Engineer: The target is a fluoroacetyl-CoA-specific thioesterase-like domain-containing protein from Actinomycetes: MTAGTLRNRRTVTAEESAERWGNTGLDVLSTPAILGHVEQLCDAAMKPRIAEGQMTVGVAITLHHRAPVRVGRTVEYQVDAPGFARRMEFAFRLLDESGQTVCSGTHERAVIDVDAFKARMADRPVGARPANDVPARMEASG

The starting binder is a nanobody, numbered sequentially rather than by an antibody scheme: QVQLQESGGGLVQAGGSLRLSCAASGNVFKGAMMGWYRQAPGKEREFVAAITDKGNEFYADSVKGRFTISRDNAKNTVYLQMNSLKPEDTAVYYCASITRNYWGQGTQVTVSS

Backbone model:
């Protein structure tokens, strides 16, 4: 019944370093970079299940950054894709070269209708109260 | 209107290799995360591999170590190098622009035992 695990094994780059966030002397994979990669994996997992004109957006994340991984070392991301729903919770983890979990957590994503979201954003001046829904549509074409 | 076109599928013996290509229009490809998915008879379409515009690669567990995704941004083309093919890899393979939410038409890969 497992929907599957998506994996990404990569060498940590300087662009992914905690030093880019002002943490001088911490040349290690940053928490924000981890979040970005997790979102990309979740998007890829969801692609076959969403309809034309839909996309997914992040709603929540719990992230436990347990150990560092230096720039230049490898890390493996693993994301467990859940069954399809309007809101979905993904479990994720990162493993270092020894196979130890260095980061873990959960990430909730929601399916949105891009045209409906764009319409709501067009009706709101900058600084207006946020909509009740979790929004974002990227593009419409074709 | 075809904005993604796969090629390179075919029949191959188990243990063999194939390279799939996907030519994309610029507006579908540039800045987008591109991917490969597959659908075997009687099964749902499943994720195989993805690559971001920055070159970050993602793989399904079942293909890790055997398949390699790559992209040529000058040619608006994404590739899937498939090595050590197994009969379980038999499927229609679809190119996708994940960011722009487009699908290609698919190319058949058949791995014989």
């Amino acid at each position: 019944m497992t929907a599957g695990t998506l994996r990404n094994r990569r060498t940590v780059t300087a662009e992914e370093s905690a030093e880019r966030w002002g943490n001088t002397g911490l040349d290690v994979l940053s928490t924000p970079a981890i979040l970005g990669h997790v979102e990309q994996l979740c998007d890829a997992a969801m692609k076959p299940r969403i309809a034309e004109g839909q996309m997914t957006v992040g709603v929540a994340i719990t992230l436990h950054h347990r150990a560092p991984v230096r720039v230049g070392r490898t890390v493996e991301y693993q994301v467990d894709a859940p069954g399809f729903a309007r809101r979905m919770e993904f479990a994720f983890r990162l493993l270092d070269e020894s196979g130890q979990t260095v980061c873990s957590g959960t990430h909730e994503r929601a399916v949105i209708d891009v045209d409906a979201f764009k319409a709501r954003m067009a009706d709101r001046p900058v600084g207006a109260r946020p909509a009740n829904d979790v929004p974002a549509r990227m593009e419409a074409s074709g | 209107q075809v904005q993604l076109q796969e090629s390179g599928g075919g029949l191959v013996q188990a243990g063999g290799s194939l390279r799939l290509s996907c030519a994309a229009s610029g507006n579908v490809f540039k800045g987008a995360m591109m991917g490969w998915y597959r659908q075997a008879p009687g099964k749902e379409r499943e994720f195989v591999a993805a690559i971001t515009d920055k070159g970050n690669e993602f793989y399904a567990d079942s293909v890790k170590g055997r398949f390699t995704i790559s992209r040529d941004n000058a040619k608006n083309t994404v590739y899937l190098q498939m090595n050590s093919l197994k009969p379980e890899d038999t499927a229609v393979y679809y190119c996708a622009s994940i960011t722009r939410n487009y699908w290609g038409q698919g190319t058949q890969v058949t791995v014989s035992s």

Where do they meet?

Analyst: At a helical stretch of the target from Q40 to R49, the strand from T5 to R10, and nearby residues including A51, E52 and Q54. The binder's CDR2 meets the strand, while CDR3 and framework residues Y37 and W103 surround target K47. All structures and binding outcomes here are predictions, with no experimental measurements behind them.

Engineer: What do F58→L in CDR2 and Y102→W in CDR3 do to the binder? F58 rests against target N8, Q40 and L41, while Y102 grazes K47.

Analyst: Predicted binding is weaker, and the mutant has no reliable placement. Leucine may fit the space poorly, but the tryptophan could also be responsible.

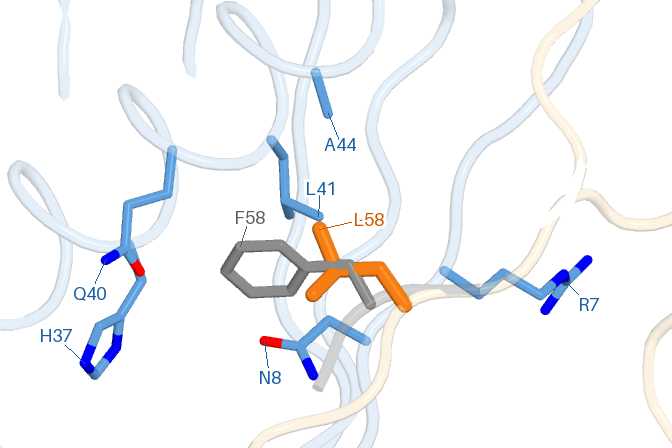
F58→L near target N8, Q40 and L41, with the old side chain gray, the new one orange and target residues blue. In every panel, a dashed line is a polar contact in that particular model; a bond that most other predictions lack is treated as absent in the text.

Engineer: And R100→S, at a CDR3 position with no lasting target contact?

Analyst: It ranks about the same. Serine makes no lasting contact either, so the arginine seems dispensable. The starting design remains the parent, the best so far, on which each mutant is built.

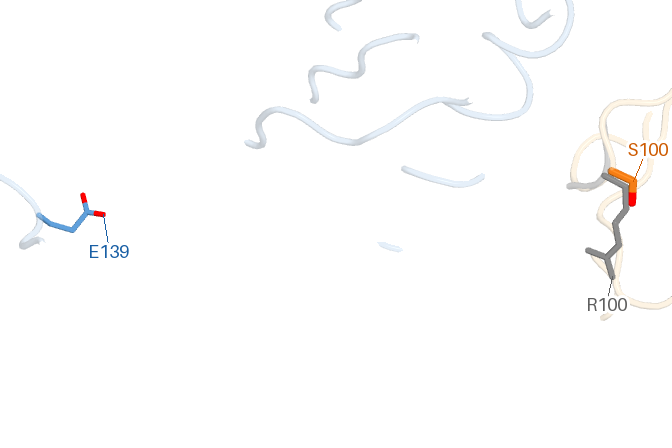
R100→S with target E139.

Engineer: Take E57→I, F58→G and Y59→F in CDR2. The backbone of E57 hydrogen-bonds to target N8, F58 lies between strand and helix, and Y59 brushes R7.

Analyst: The mutant is predicted to bind far worse, with no dependable pose. Glycine removes the side chain at 58, a plausible cause, though the substitutions are not separated.

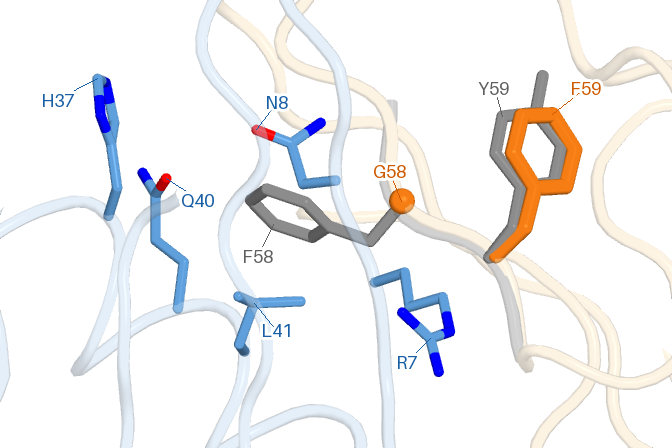
F58→G and Y59→F laid onto the parent's pose, near target R7, N8 and L41.

Engineer: What about I98→M alone? This CDR3 isoleucine sits against target D43, A44 and K47.

Analyst: It is predicted to be very damaging, and the docking becomes uncertain. Methionine is also hydrophobic, so the helix surface probably needs isoleucine's compact, branched shape.

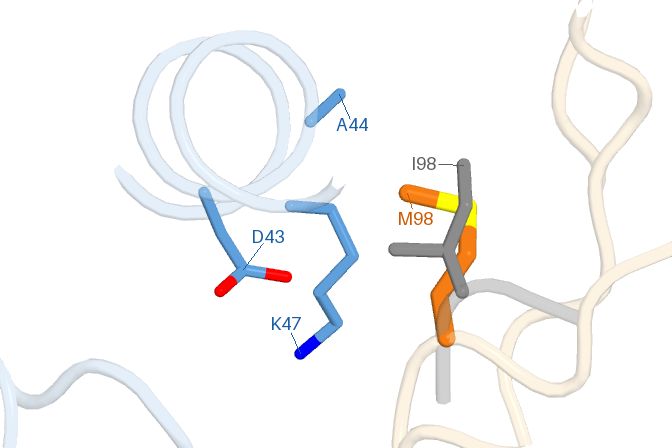
I98→M beside target D43, A44 and K47.

Engineer: How do A50→Y, E57→R and Y59→G fare in CDR2? A50 has no regular contact, E57 bonds to target N8, and Y59 just reaches R7.

Analyst: They rank far worse, without a convincing pose. Added bulk, a reversed charge and a more flexible backbone could each disturb CDR2.

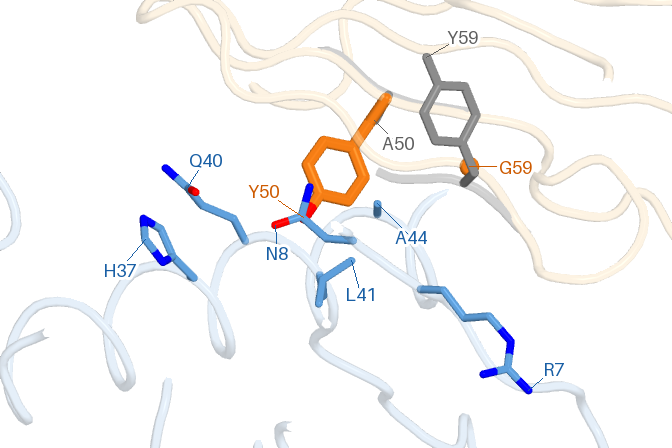
A50→Y and Y59→G laid onto the parent's pose, near target R7, N8 and Q40.

Engineer: Suppose Y59→K comes alone, replacing that light touch on target R7?

Analyst: It is predicted to be tolerated, with no gain, so the parent stays. Lysine only skims R7 and N8, which suggests the ring contributes little here.

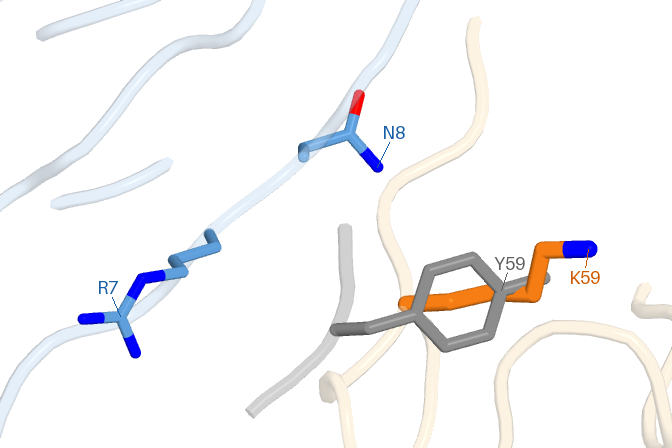
Y59→K beside target R7 and N8.

Engineer: Consider E57→T with I98→G, changing the residue bonded to target N8 and the one against D43, A44 and K47.

Analyst: The pair is predicted to bind worse, and no clear pose emerges. Losing isoleucine's hydrophobic contact is a likely cause, though threonine may contribute.

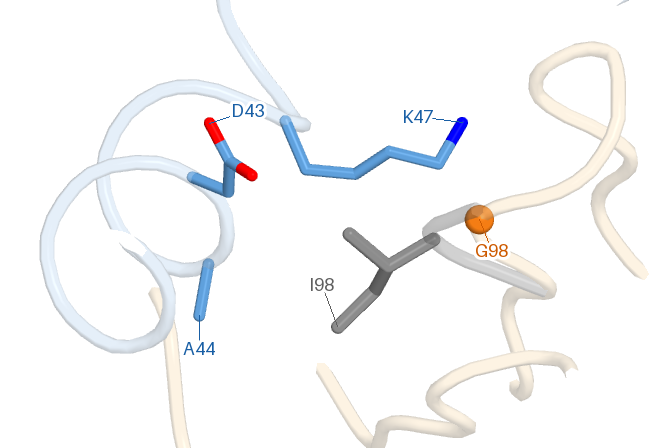
I98→G laid onto the parent's pose, beside target D43, A44 and K47.

Engineer: What happens with M33→W and Y59→R? M33 in CDR1 leans on target Q40, and Y59 grazes R7.

Analyst: Predicted binding is much weaker, with placement unresolved. Since position 59 accepts lysine, I suspect tryptophan crowds the helix, but arginine is not cleared.

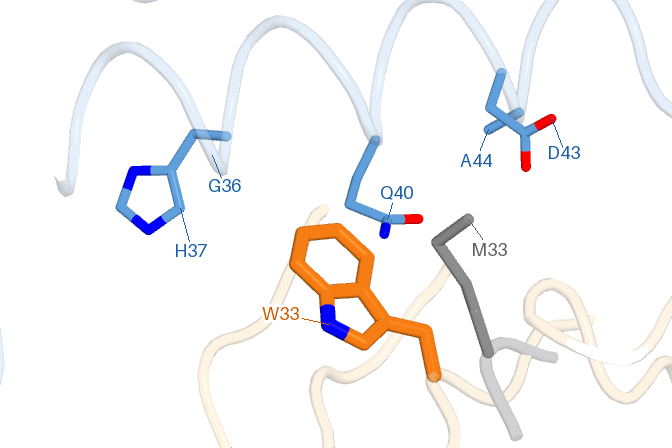
M33→W near target H37, Q40 and D43.

Engineer: And G31→K in CDR1 with R100→P in CDR3? Neither original residue keeps contact with the target.

Analyst: This mutant ranks better and becomes the parent. The new residues make no lasting contact either, but binder A96 now touches target K47, and the backbones of S97 and Y102 hydrogen-bond to it. Proline may reshape CDR3, although the lysine's share is unknown.

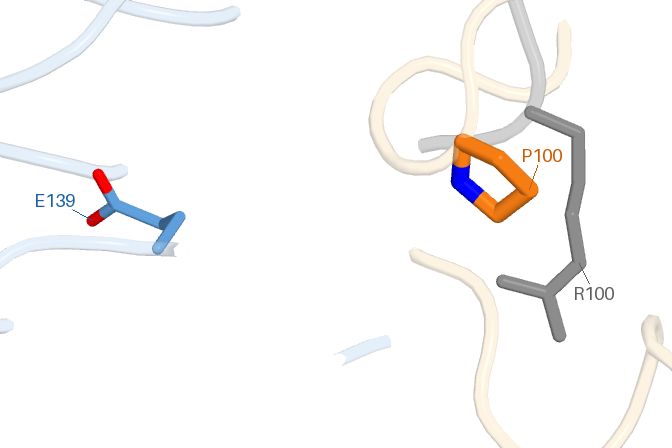
R100→P with target E139.

Engineer: From there, what of N56→Y and Y102→K? N56 in CDR2 hydrogen-bonds to target R10, and the backbone of Y102 to K47.

Analyst: Predicted binding is essentially unchanged, so neither is kept. Tyrosine trades the R10 bond for contact with target E16. K102 retains the bond to K47, as a backbone interaction can when the side chain changes.

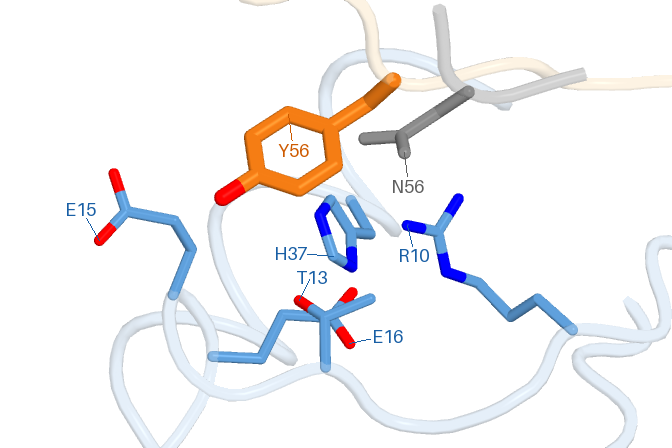
N56→Y near target R10 and E16.

Engineer: How about N101→F? This CDR3 asparagine hydrogen-bonds to target K47 and the backbone of A51, and touches I50.

Analyst: It ranks far worse, and no trustworthy pose remains. Phenylalanine's side chain cannot make those hydrogen bonds, which may explain the loss in this parent.

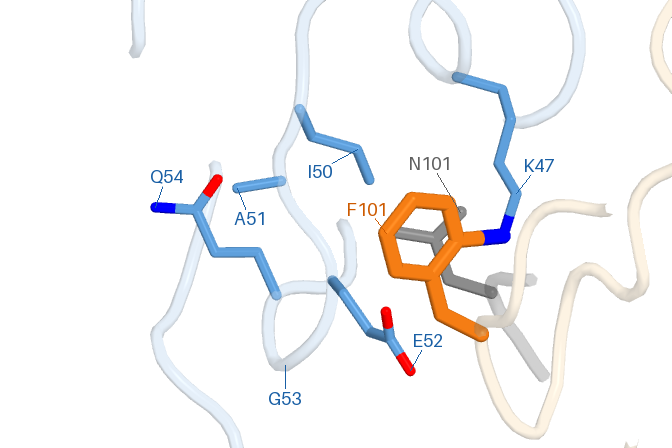
N101→F near target K47, I50 and A51.

Engineer: What if N101→F comes with F58→I and Y59→F? N101 has those same contacts, F58 meets target N8, Q40 and L41, and Y59 brushes R7 and N8.

Analyst: Predicted binding is stronger, and all three enter the parent. I58 nestles against target L6, N8 and L41, F59 forms a backbone-to-backbone hydrogen bond with R7, and F101 lies against K47 and I50. Since N101→F alone is predicted to be very damaging, its effect depends on the CDR2 substitutions. Perhaps a closer fit along the strand lets the ring settle.

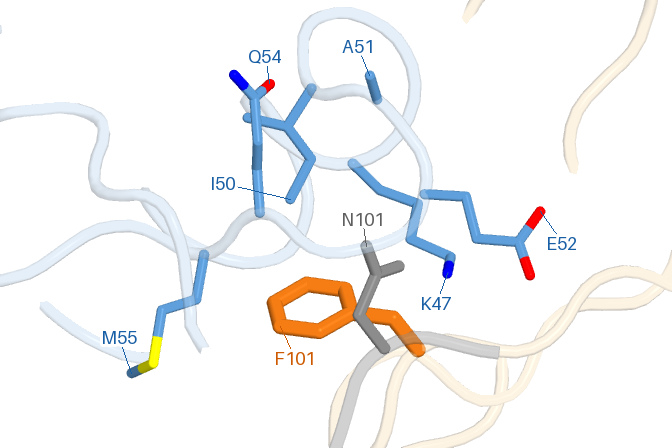
N101→F near target K47, I50 and E52.

Engineer: What does A32→S do, at a CDR1 position without a persistent target contact?

Analyst: The mutant is predicted to bind worse. Serine gains no contact, and the interface does not explain the drop.

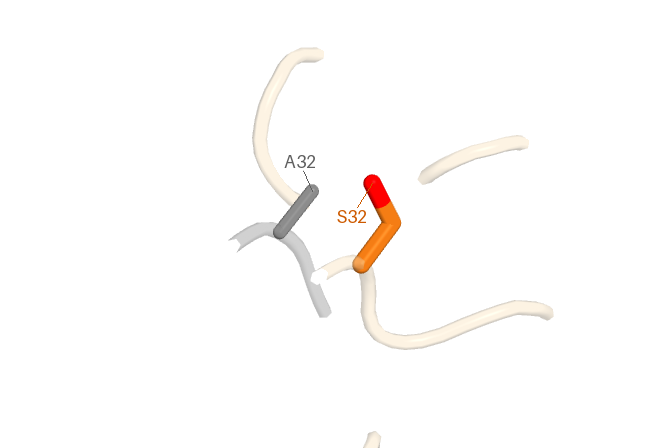
A32→S, with no target residue close enough to be drawn.

Engineer: Take I98→R with Y102→V. I98 rests on target D43 and A44, and Y102 only skims K47.

Analyst: Together they rank far worse and leave the pose in doubt. Arginine might seem suited to D43, but it is long, charged and near K47. That fits a need for isoleucine's shape, though valine's effect is not isolated.

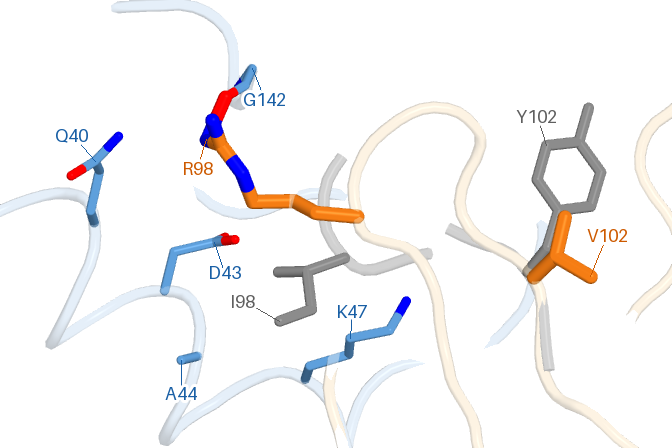
I98→R and Y102→V near target D43, A44 and K47.

Engineer: And I58→L, where isoleucine contacts target L6, N8 and L41?

Analyst: Predicted binding is much weaker, with no reliable docking. The two are isomers, so shape probably matters: isoleucine branches closer to the backbone, which also suits an extended strand.

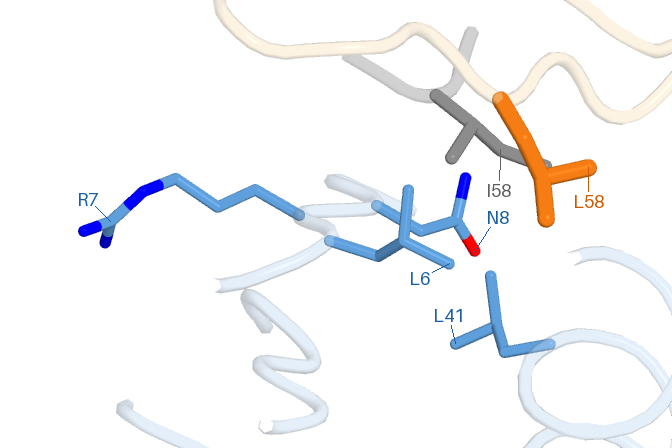
I58→L beside target L6, N8 and L41.

Engineer: What about P100→S? The proline has no sustained contact with the target.

Analyst: It is predicted to be advantageous and is carried forward. The backbone of S100 hydrogen-bonds to target K47, while F101 loses its contact there. Serine may let the loop adjust in a way proline restricts. It brings no gain over arginine in the starting design, so the surrounding residues may matter.

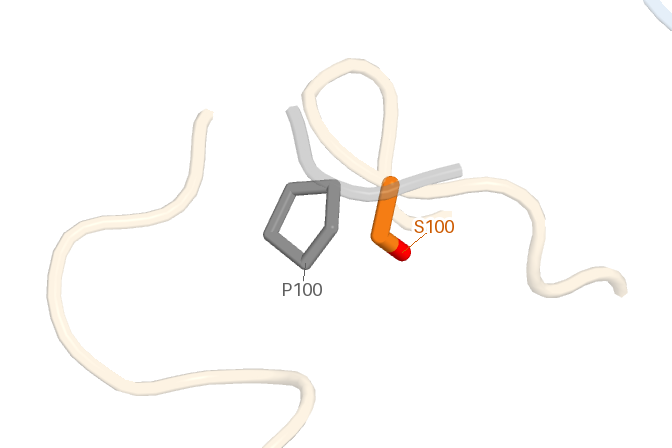
P100→S, with no target residue near enough to be drawn.

Engineer: How do N56→W and F101→Y fare? N56 now lies against target R10, and F101 against E52.

Analyst: The mutant is predicted to bind far worse, and its pose shifts. W56 meets target H37, and Y101 touches E52, G53, Q54 and V114. Meanwhile I58 loses L6, and F59 and D61 lose their backbone bonds to R7 and T5. The larger side chains may pull the binder off the strand.

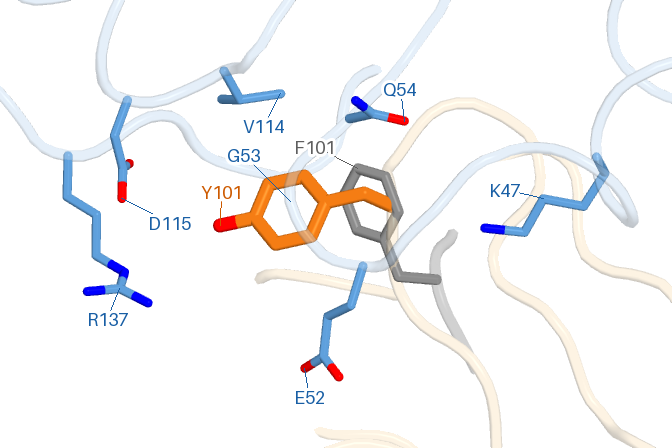
F101→Y near target E52, G53, Q54 and V114.

Engineer: Consider I58→T, F59→D and A96→R. I58 touches target L6, N8 and L41, F59 bonds to the backbone of R7, and A96 in CDR3 touches K47.

Analyst: They rank far worse, with no credible placement. Polar threonine may suit the leucines poorly, aspartate may disturb the strand pairing, and arginine may repel K47. None can be singled out.

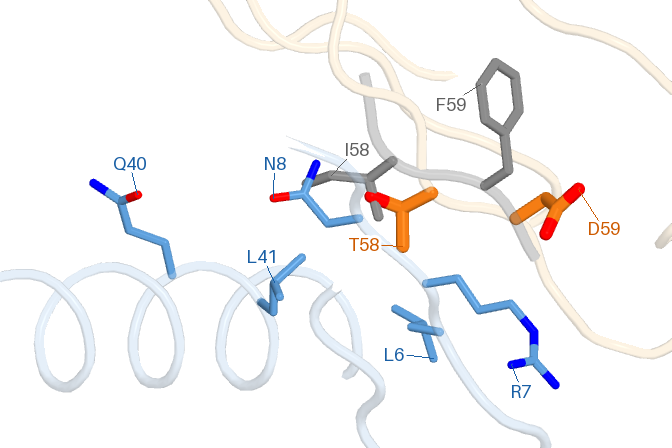
I58→T and F59→D near target L6, R7 and L41.

Engineer: Which design is best overall?

Analyst: The one carrying G31→K, F58→I, Y59→F, R100→S and N101→F. It ranks far better than the start and has a confidently predicted interface: QVQLQESGGGLVQAGGSLRLSCAASGNVFKKAMMGWYRQAPGKEREFVAAITDKGNEIFADSVKGRFTISRDNAKNTVYLQMNSLKPEDTAVYYCASITSFYWGQGTQVTVSS

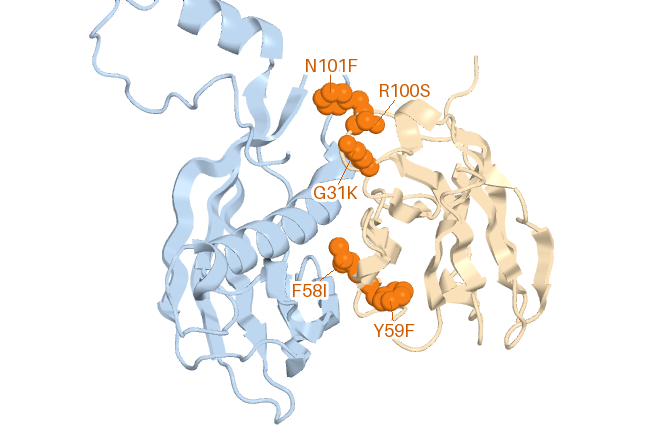
The final complex, with the target pale blue, the binder pale orange and side chains that differ from the start as orange spheres.

Engineer: So what does this target want from a binder?

Analyst: Along the target's strand, the predictions favor backbone hydrogen bonds from binder E57, F59 and D61, with isoleucine at 58 against target L6 and L41. On the helix, they favor isoleucine at 98, a small A96, and a CDR3 whose backbone reaches target K47 through S97 and S100. Phenylalanine at 101 is favored only alongside the CDR2 substitutions.

Binder M33 covers target Q40, and the framework supplies aromatic contacts through Y37, F47 and W103. Salt bridges join binder E44, D61 and K64 to target R49, R7 and E76, respectively. Those framework residues are never varied, so their importance is inferred from contacts.

The predictions argue against leucine at 58, methionine at 98 and serine at 32. Combinations that strip the side chain from 58 or 98, or add bulk at 33, 50 or 96, also rank worse. Even a substitution that preserves hydrophobicity needs the shape to fit.